# Substitutions in a nanobody against a staphylococcal replication initiator domain

The target was a Staphylococcus protein containing a replication initiator A N-terminal domain, and the sequence used may cover only one domain.

Target sequence: MGQPNTKHFVIDKILFEKEEYRSLSDGAKLTYGILDDYIKVAIDNKWIDQDGIYIWISSEQLGYILNKSNNTVSKIKKELEEVGLLKQKRVGRSQPNKLYIAEPTE

Starting nanobody: EVQLVESGGGLVQPGGSLRLSCAASGGPLNRHIVGWFRQAPGKEREFVAAIDTRYGIAAYADSVKGRFTISADNSKNTAYLQMNSLKPEDTAVYYCAKYSSAAKFDWGQGTLVTVSS

Numbering runs sequentially along each chain rather than by an antibody scheme. The site included a helical face (target Asp36, Ile39, Lys40 and Ile43), a loop and strand spanning target Lys46 to Ile53, and the C-terminal stretch around target Glu103. All three nanobody CDRs and part of the framework made contact.

All structures and effects described here were computed, and none was confirmed by experiment. Each variant was compared with its parent, the best design up to that point.

## Tyr55His

Nanobody Tyr55, in CDR2, rested against target Lys40. With histidine there, the modelled interaction was essentially unchanged, and the parent was kept. The smaller ring found no lasting partner, suggesting that the lysine contact contributed little in this design.

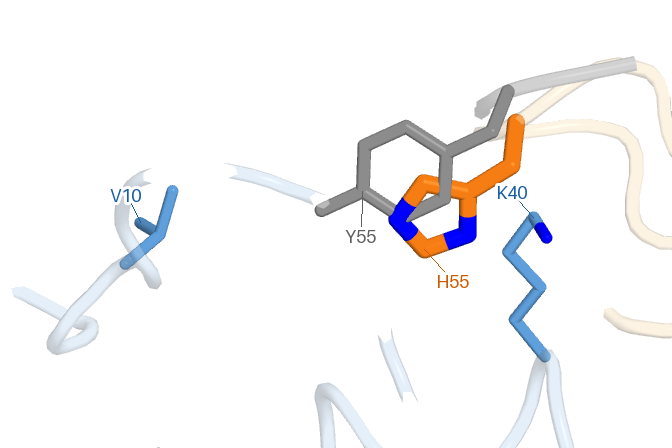
Tyr55His near target Val10 and Lys40, with the old side chain gray, the new one orange and target residues blue. Throughout, dashed lines are the polar contacts of just the one model drawn; a bond that most other predictions lack is treated as absent in the text.

## Ile33Asp/Tyr99Ile

In CDR1, Ile33 packed against target Ile39 and Ile53. Tyr99, in CDR3, lay on target Gly52 and Ile53 and hydrogen-bonded to the backbone of Ile53 and Ile101.

The variant came out behind in the prediction and was dropped. It could not be placed reliably on the target. Burying a carboxylate among isoleucines would be costly, but the removal of the tyrosine could also have been responsible.

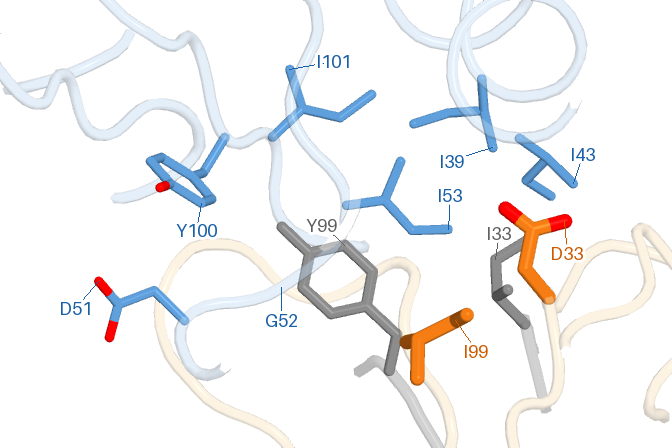
Ile33Asp/Tyr99Ile, with target Ile39, Gly52, Ile53 and Ile101.

## Ser100Gly

Ser100 of CDR3 only grazed target Ala102 and Glu103. Glycine was predicted to stabilize the complex, and this variant became the parent. Its backbone formed a hydrogen bond with the backbone of target Glu103, probably because losing the side chain let the two chains approach more closely.

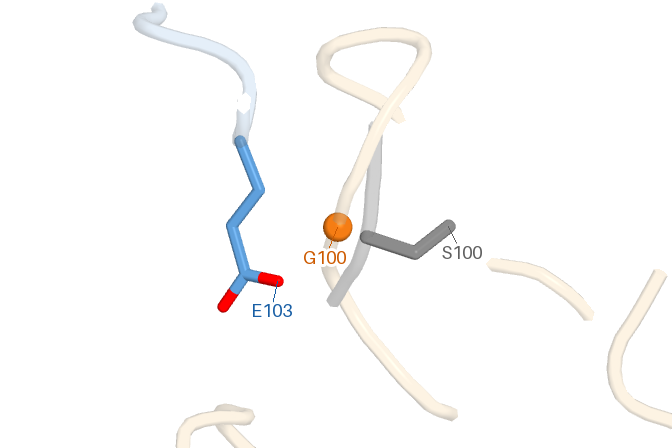
Ser100Gly beside target Glu103.

## Ala103Val

Ala103, also in CDR3, packed against target Lys87, Tyr100 and Ala102, and made a backbone hydrogen bond to Lys87. The modelled interaction got weaker with valine, so alanine stayed.

Valine kept all three packing partners, and nanobody Ser101 reached target Thr105, but the hydrogen bond disappeared. In this parent, the loop may have been unable to fit a branched side chain without shifting.

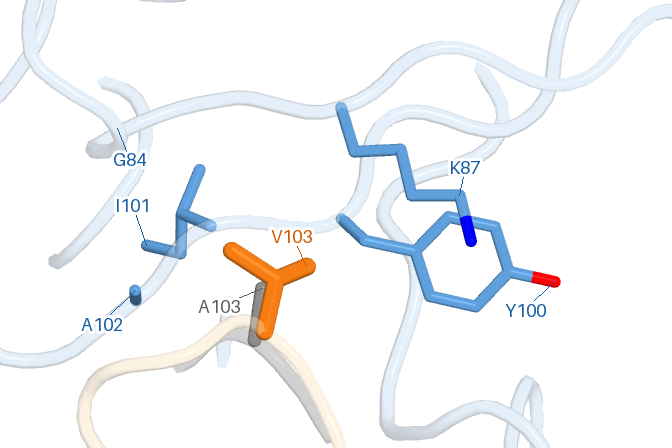
Ala103Val, with target Lys87, Tyr100 and Ala102.

## Ala103Glu

The same alanine, set against target Lys87, Tyr100 and Ala102, was replaced by glutamate. This was predicted to diminish binding and was not retained. No dependable binding geometry emerged. Despite the nearby lysine, a long charged side chain may have suited this largely nonpolar spot poorly.

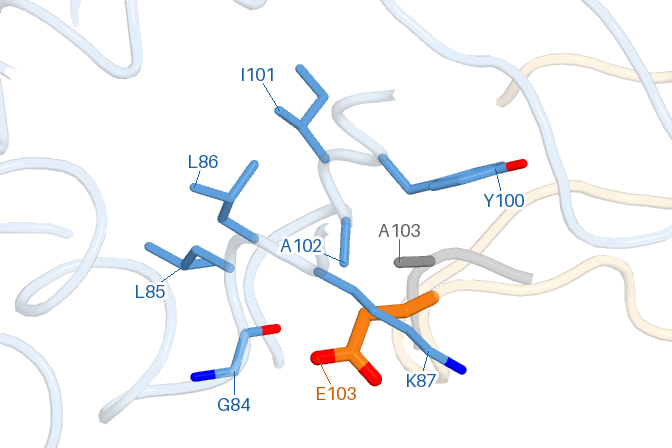
Ala103Glu, with target Leu86, Lys87, Tyr100 and Ala102.

## Tyr99Leu/Phe105Trp

Two CDR3 aromatics were exchanged together. Tyr99 lay on target Gly52 and Ile53 and bonded to the backbone of Ile53 and Ile101, while Phe105 covered target Ile48, Gly52 and Ile53. The pair came out far ahead in the prediction and was carried forward.

Leu99 packed against target Ile53 and Glu103. Trp105 spread over target Ile48, Gln50 and Gly52 and hydrogen-bonded to the backbone of Asp49. In the framework, Phe37 gained a contact with target Gln50 as Arg45 lost its backbone bond to that residue, and nanobody Ile33 left target Ile53. An indole offers both a broad surface and a hydrogen-bond donor, which plausibly suited this loop, although neither substitution was tested alone.

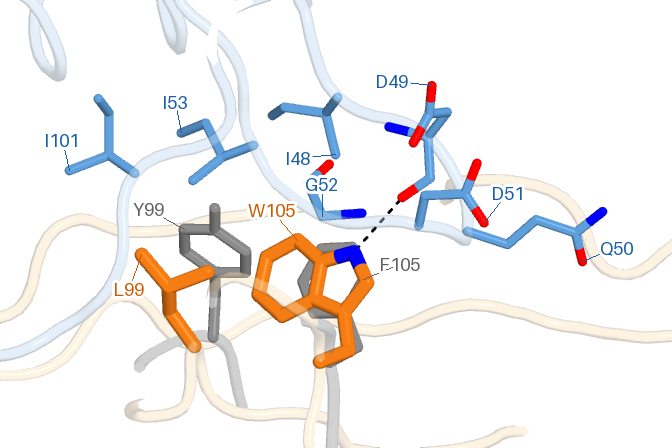
Tyr99Leu/Phe105Trp, with target Ile48, Asp49, Gln50, Gly52 and Ile53.

## Trp105His

Histidine replaced the tryptophan that covered target Ile48, Gln50 and Gly52 and bonded to Asp49. The modelled interaction got much weaker, and tryptophan was kept. The variant's position on the target was uncertain. Histidine can also donate a hydrogen bond, so the large nonpolar surface of the indole probably mattered.

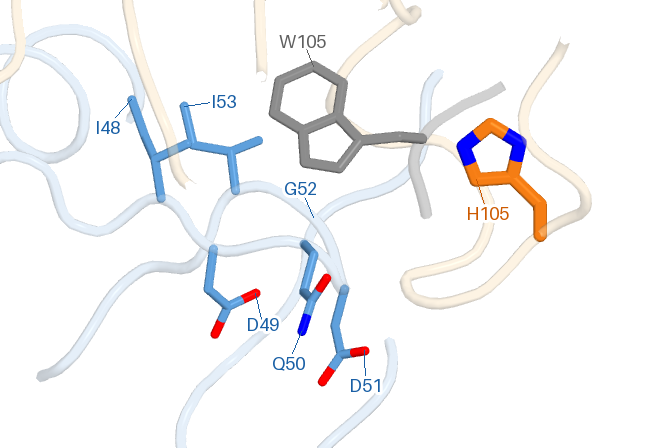
Trp105His laid onto the parent's pose, with target Ile48, Asp49, Gln50 and Gly52.

## His32Ser/Arg54His

His32 of CDR1 leaned on target Glu103, and Arg54 of CDR2 formed a salt bridge with target Asp36. Replacing both was predicted to destabilize the complex, leaving the parent in place. Ser32 hardly reached the glutamate, and His54 had no consistent contact. Either loss could account for the result, as both shorter side chains withdrew from acidic partners.

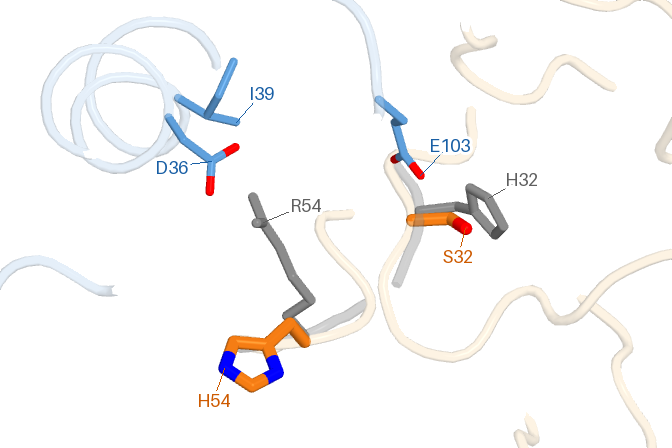
His32Ser/Arg54His, with target Asp36 and Glu103.

## His32Arg

Here the histidine against target Glu103 became arginine. The substitution was predicted to boost binding and entered the parent.

Arg32 kept that contact and added salt bridges to target Asp12 and Asp36. Neighbouring Arg31 gave up target Asp12 for Glu103 and Glu106. Nanobody Ile33 regained target Ile53, while Leu99 lost target Glu103. The likely advantage was a long, positive side chain able to span two carboxylates.

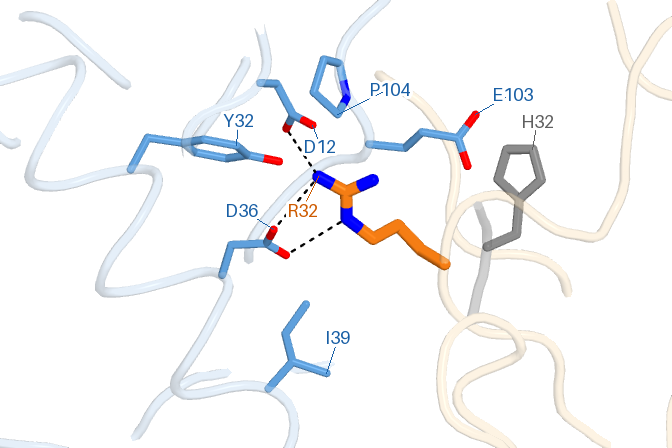
His32Arg among target Asp12, Asp36 and Glu103.

## Ile57Thr

Ile57, in CDR2, sat against target Lys40 and Ile43. Threonine came out about level in the prediction and was not adopted. It held only Ile43, which again suggested that packing on Lys40 was dispensable.

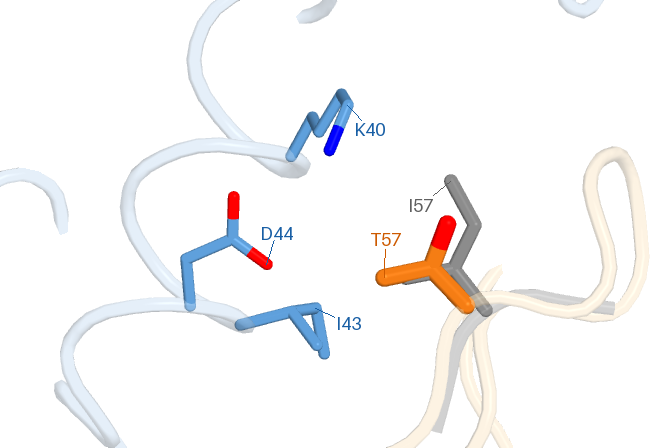
Ile57Thr, with target Lys40 and Ile43.

## Tyr55Leu

In the current parent, nanobody Tyr55 rested on target Pro4. Leucine came out behind in the prediction, so tyrosine remained.

Leu55 packed against target Lys40 instead. Nanobody Trp105 picked up contact with target Ile48, but Arg32 lost its salt bridge to target Asp12. That indirect loss, or the departure of a ring from the proline, may explain the difference from histidine, which was tolerated in an earlier parent.

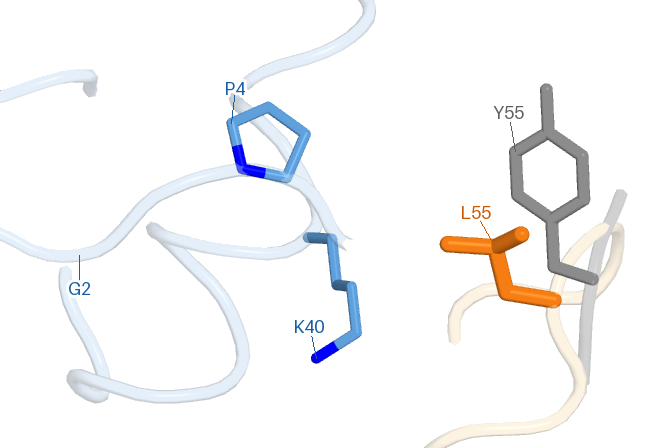
Tyr55Leu, with target Pro4 and Lys40.

## Ala103Val/Lys104Gly

Nanobody Ala103 now packed against target Tyr100 and Ala102, without its earlier hydrogen bond, and Lys104 only brushed target Asp51. With both replaced, the modelled interaction got stronger, and the variant became the parent.

Val103 contacted target Leu86, Lys87, Tyr100 and Ile101, while Gly104 stayed marginal to Asp51. Valine alone had been unfavorable earlier. The adjacent glycine may have freed the loop to seat it, but the parent had also changed, so the cause was not isolated.

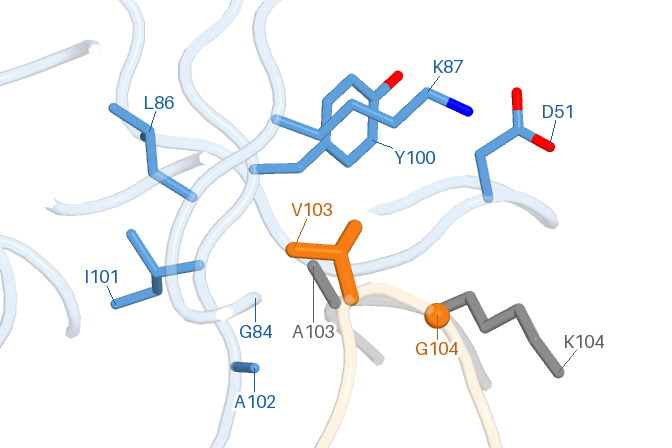
Ala103Val/Lys104Gly, with target Asp51, Leu86, Lys87, Tyr100 and Ile101.

## Ala50Met/Leu99Ala

Ala50 of CDR2 scarcely met target Ile48, whereas Leu99 packed against target Ile53 and Glu103. The double substitution was predicted to destabilize the complex severely and was discarded.

Met50 reached target Ile43, Ile48 and Ile53, and nanobody Arg31 gained a salt bridge to target Glu103. However, Ala99 kept only a faint contact with that glutamate, and nanobody Ile33 lost target Ile53. A cavity at position 99, crowding by methionine, or both could have disturbed the hydrophobic patch.

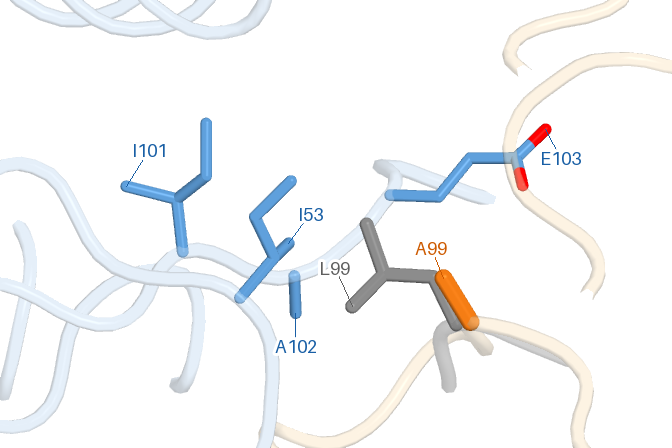
Leu99Ala, with target Ile53, Ile101 and Glu103.

## Ala102Gln/Trp105Thr

In CDR3, Ala102 lay at the fringe of target Gly84 and Ala102, and Trp105 covered the target loop from Ile48 to Gly52. This variant fell far behind in the prediction, and the parent stood.

Gln102 hydrogen-bonded to target Tyr21 and the Glu103 backbone and touched Thr105. Nanobody Thr105 bonded to the backbone of target Gln50 but lacked the indole's packing. Among other shifts, nanobody Arg32 traded target Asp12 for Tyr32, and Tyr55 left target Pro4. Given the Trp105His result, removing tryptophan was the likelier cause, despite the new hydrogen bonds.

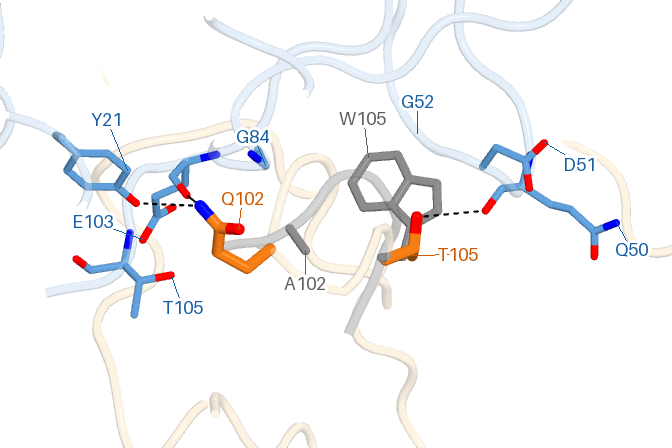
Ala102Gln/Trp105Thr, with target Tyr21, Gln50, Glu103 and Thr105.

## Arg31His

Arg31, in CDR1, lay against target Glu103. Histidine was predicted to diminish binding and was not kept. It preserved that contact, so the contacts did not explain the result, though less positive charge near an acidic surface may have contributed.

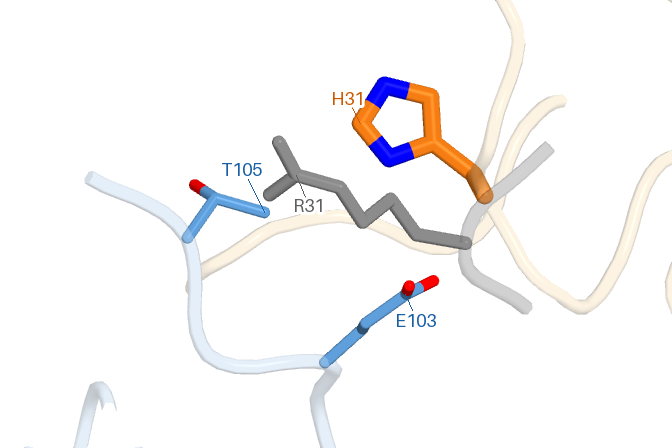
Arg31His, with target Glu103 and Thr105.

## Ala102Trp

Nanobody Ala102, barely in reach of target Gly84 and Ala102, became tryptophan. Predicted binding was little affected, and alanine stayed. The indole settled on target Val83 and Gly84, so this position apparently had room for bulk without rewarding it.

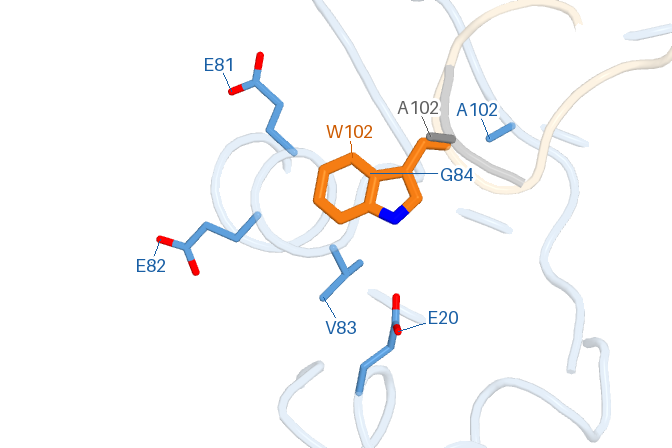
Ala102Trp, with target Val83, Gly84 and Ala102.

## Arg32Ile/Ile57Leu

Nanobody Arg32 bridged target Asp12 and Asp36 and touched Glu103, while Ile57 packed against target Lys40 and Ile43. The modelled interaction got weaker, and neither substitution was retained.

Leu57 kept both partners, but Ile32 held only Glu103. Nanobody Arg31 moved from that glutamate back to target Asp12. The loss of Arg32's salt bridges probably dominated, since position 57 had already tolerated threonine.

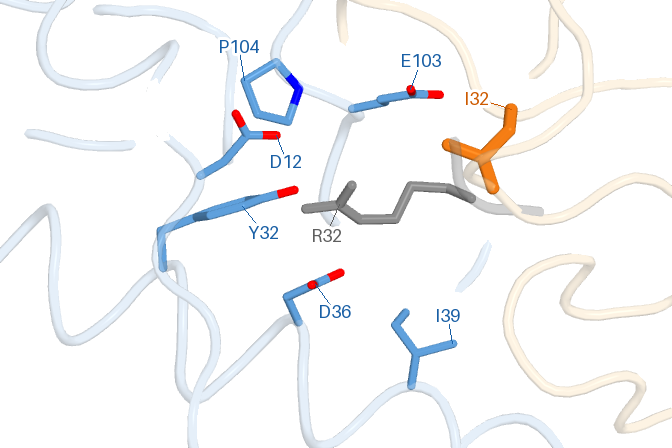
Arg32Ile, with target Asp12, Asp36 and Glu103.

## Ser101Gly

Ser101 of CDR3 rested on target Thr105. Glycine made no appreciable difference to the prediction, and the parent was kept. It made only glancing contacts, including target Ala102, Glu103 and Thr105, suggesting that the serine side chain added little.

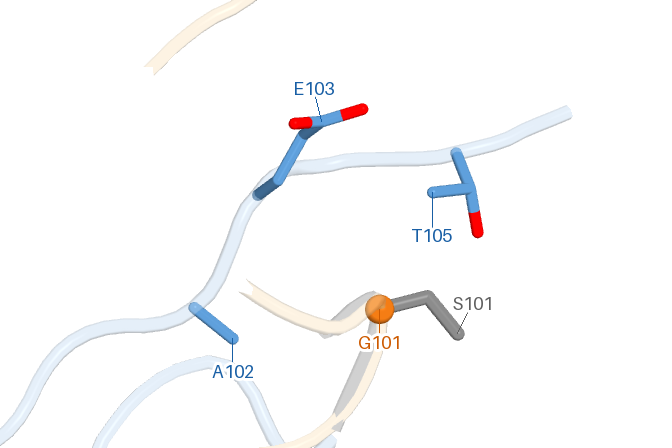
Ser101Gly, with target Ala102, Glu103 and Thr105.

## The resulting design and what the target favors

The best design carried His32Arg/Tyr99Leu/Ser100Gly/Ala103Val/Lys104Gly/Phe105Trp. It came out far ahead of the starting nanobody in the prediction, with a confidently modelled interface.

Final nanobody: EVQLVESGGGLVQPGGSLRLSCAASGGPLNRRIVGWFRQAPGKEREFVAAIDTRYGIAAYADSVKGRFTISADNSKNTAYLQMNSLKPEDTAVYYCAKLGSAVGWDWGQGTLVTVSS

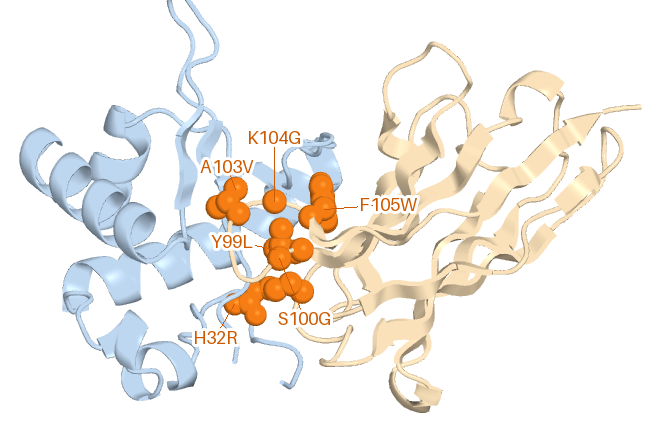
The final complex, with the target pale blue, the nanobody pale orange and side chains that differ from the start shown as orange spheres.

The predictions favored a large aromatic at nanobody position 105, where tryptophan covered target Ile48, Gln50 and Gly52 and bonded to the Asp49 backbone. Beside it, nanobody Ile33 and Leu99 supplied nonpolar packing around target Ile39 and Ile53. The acidic patch of target Asp12, Asp36 and Glu103 favored long, positive side chains, with arginines at nanobody positions 31, 32 and 54, although Arg54 was never tested alone.

Within CDR3, the predictions preferred Gly100 for backbone pairing with target Glu103. Val103 suited target Leu86, Lys87, Tyr100 and Ile101, but was favorable only in a later parent and together with Gly104. Nanobody positions 57, 101 and 102 tolerated the single substitutions tried.

The predictions argued against small polar residues at nanobody position 105, leucine at 55, glutamate at 103 and removal of the CDR1 arginines. On the evidence of paired substitutions only, they also disfavored putting charge into the isoleucine patch or repacking it with methionine at 50 and alanine at 99.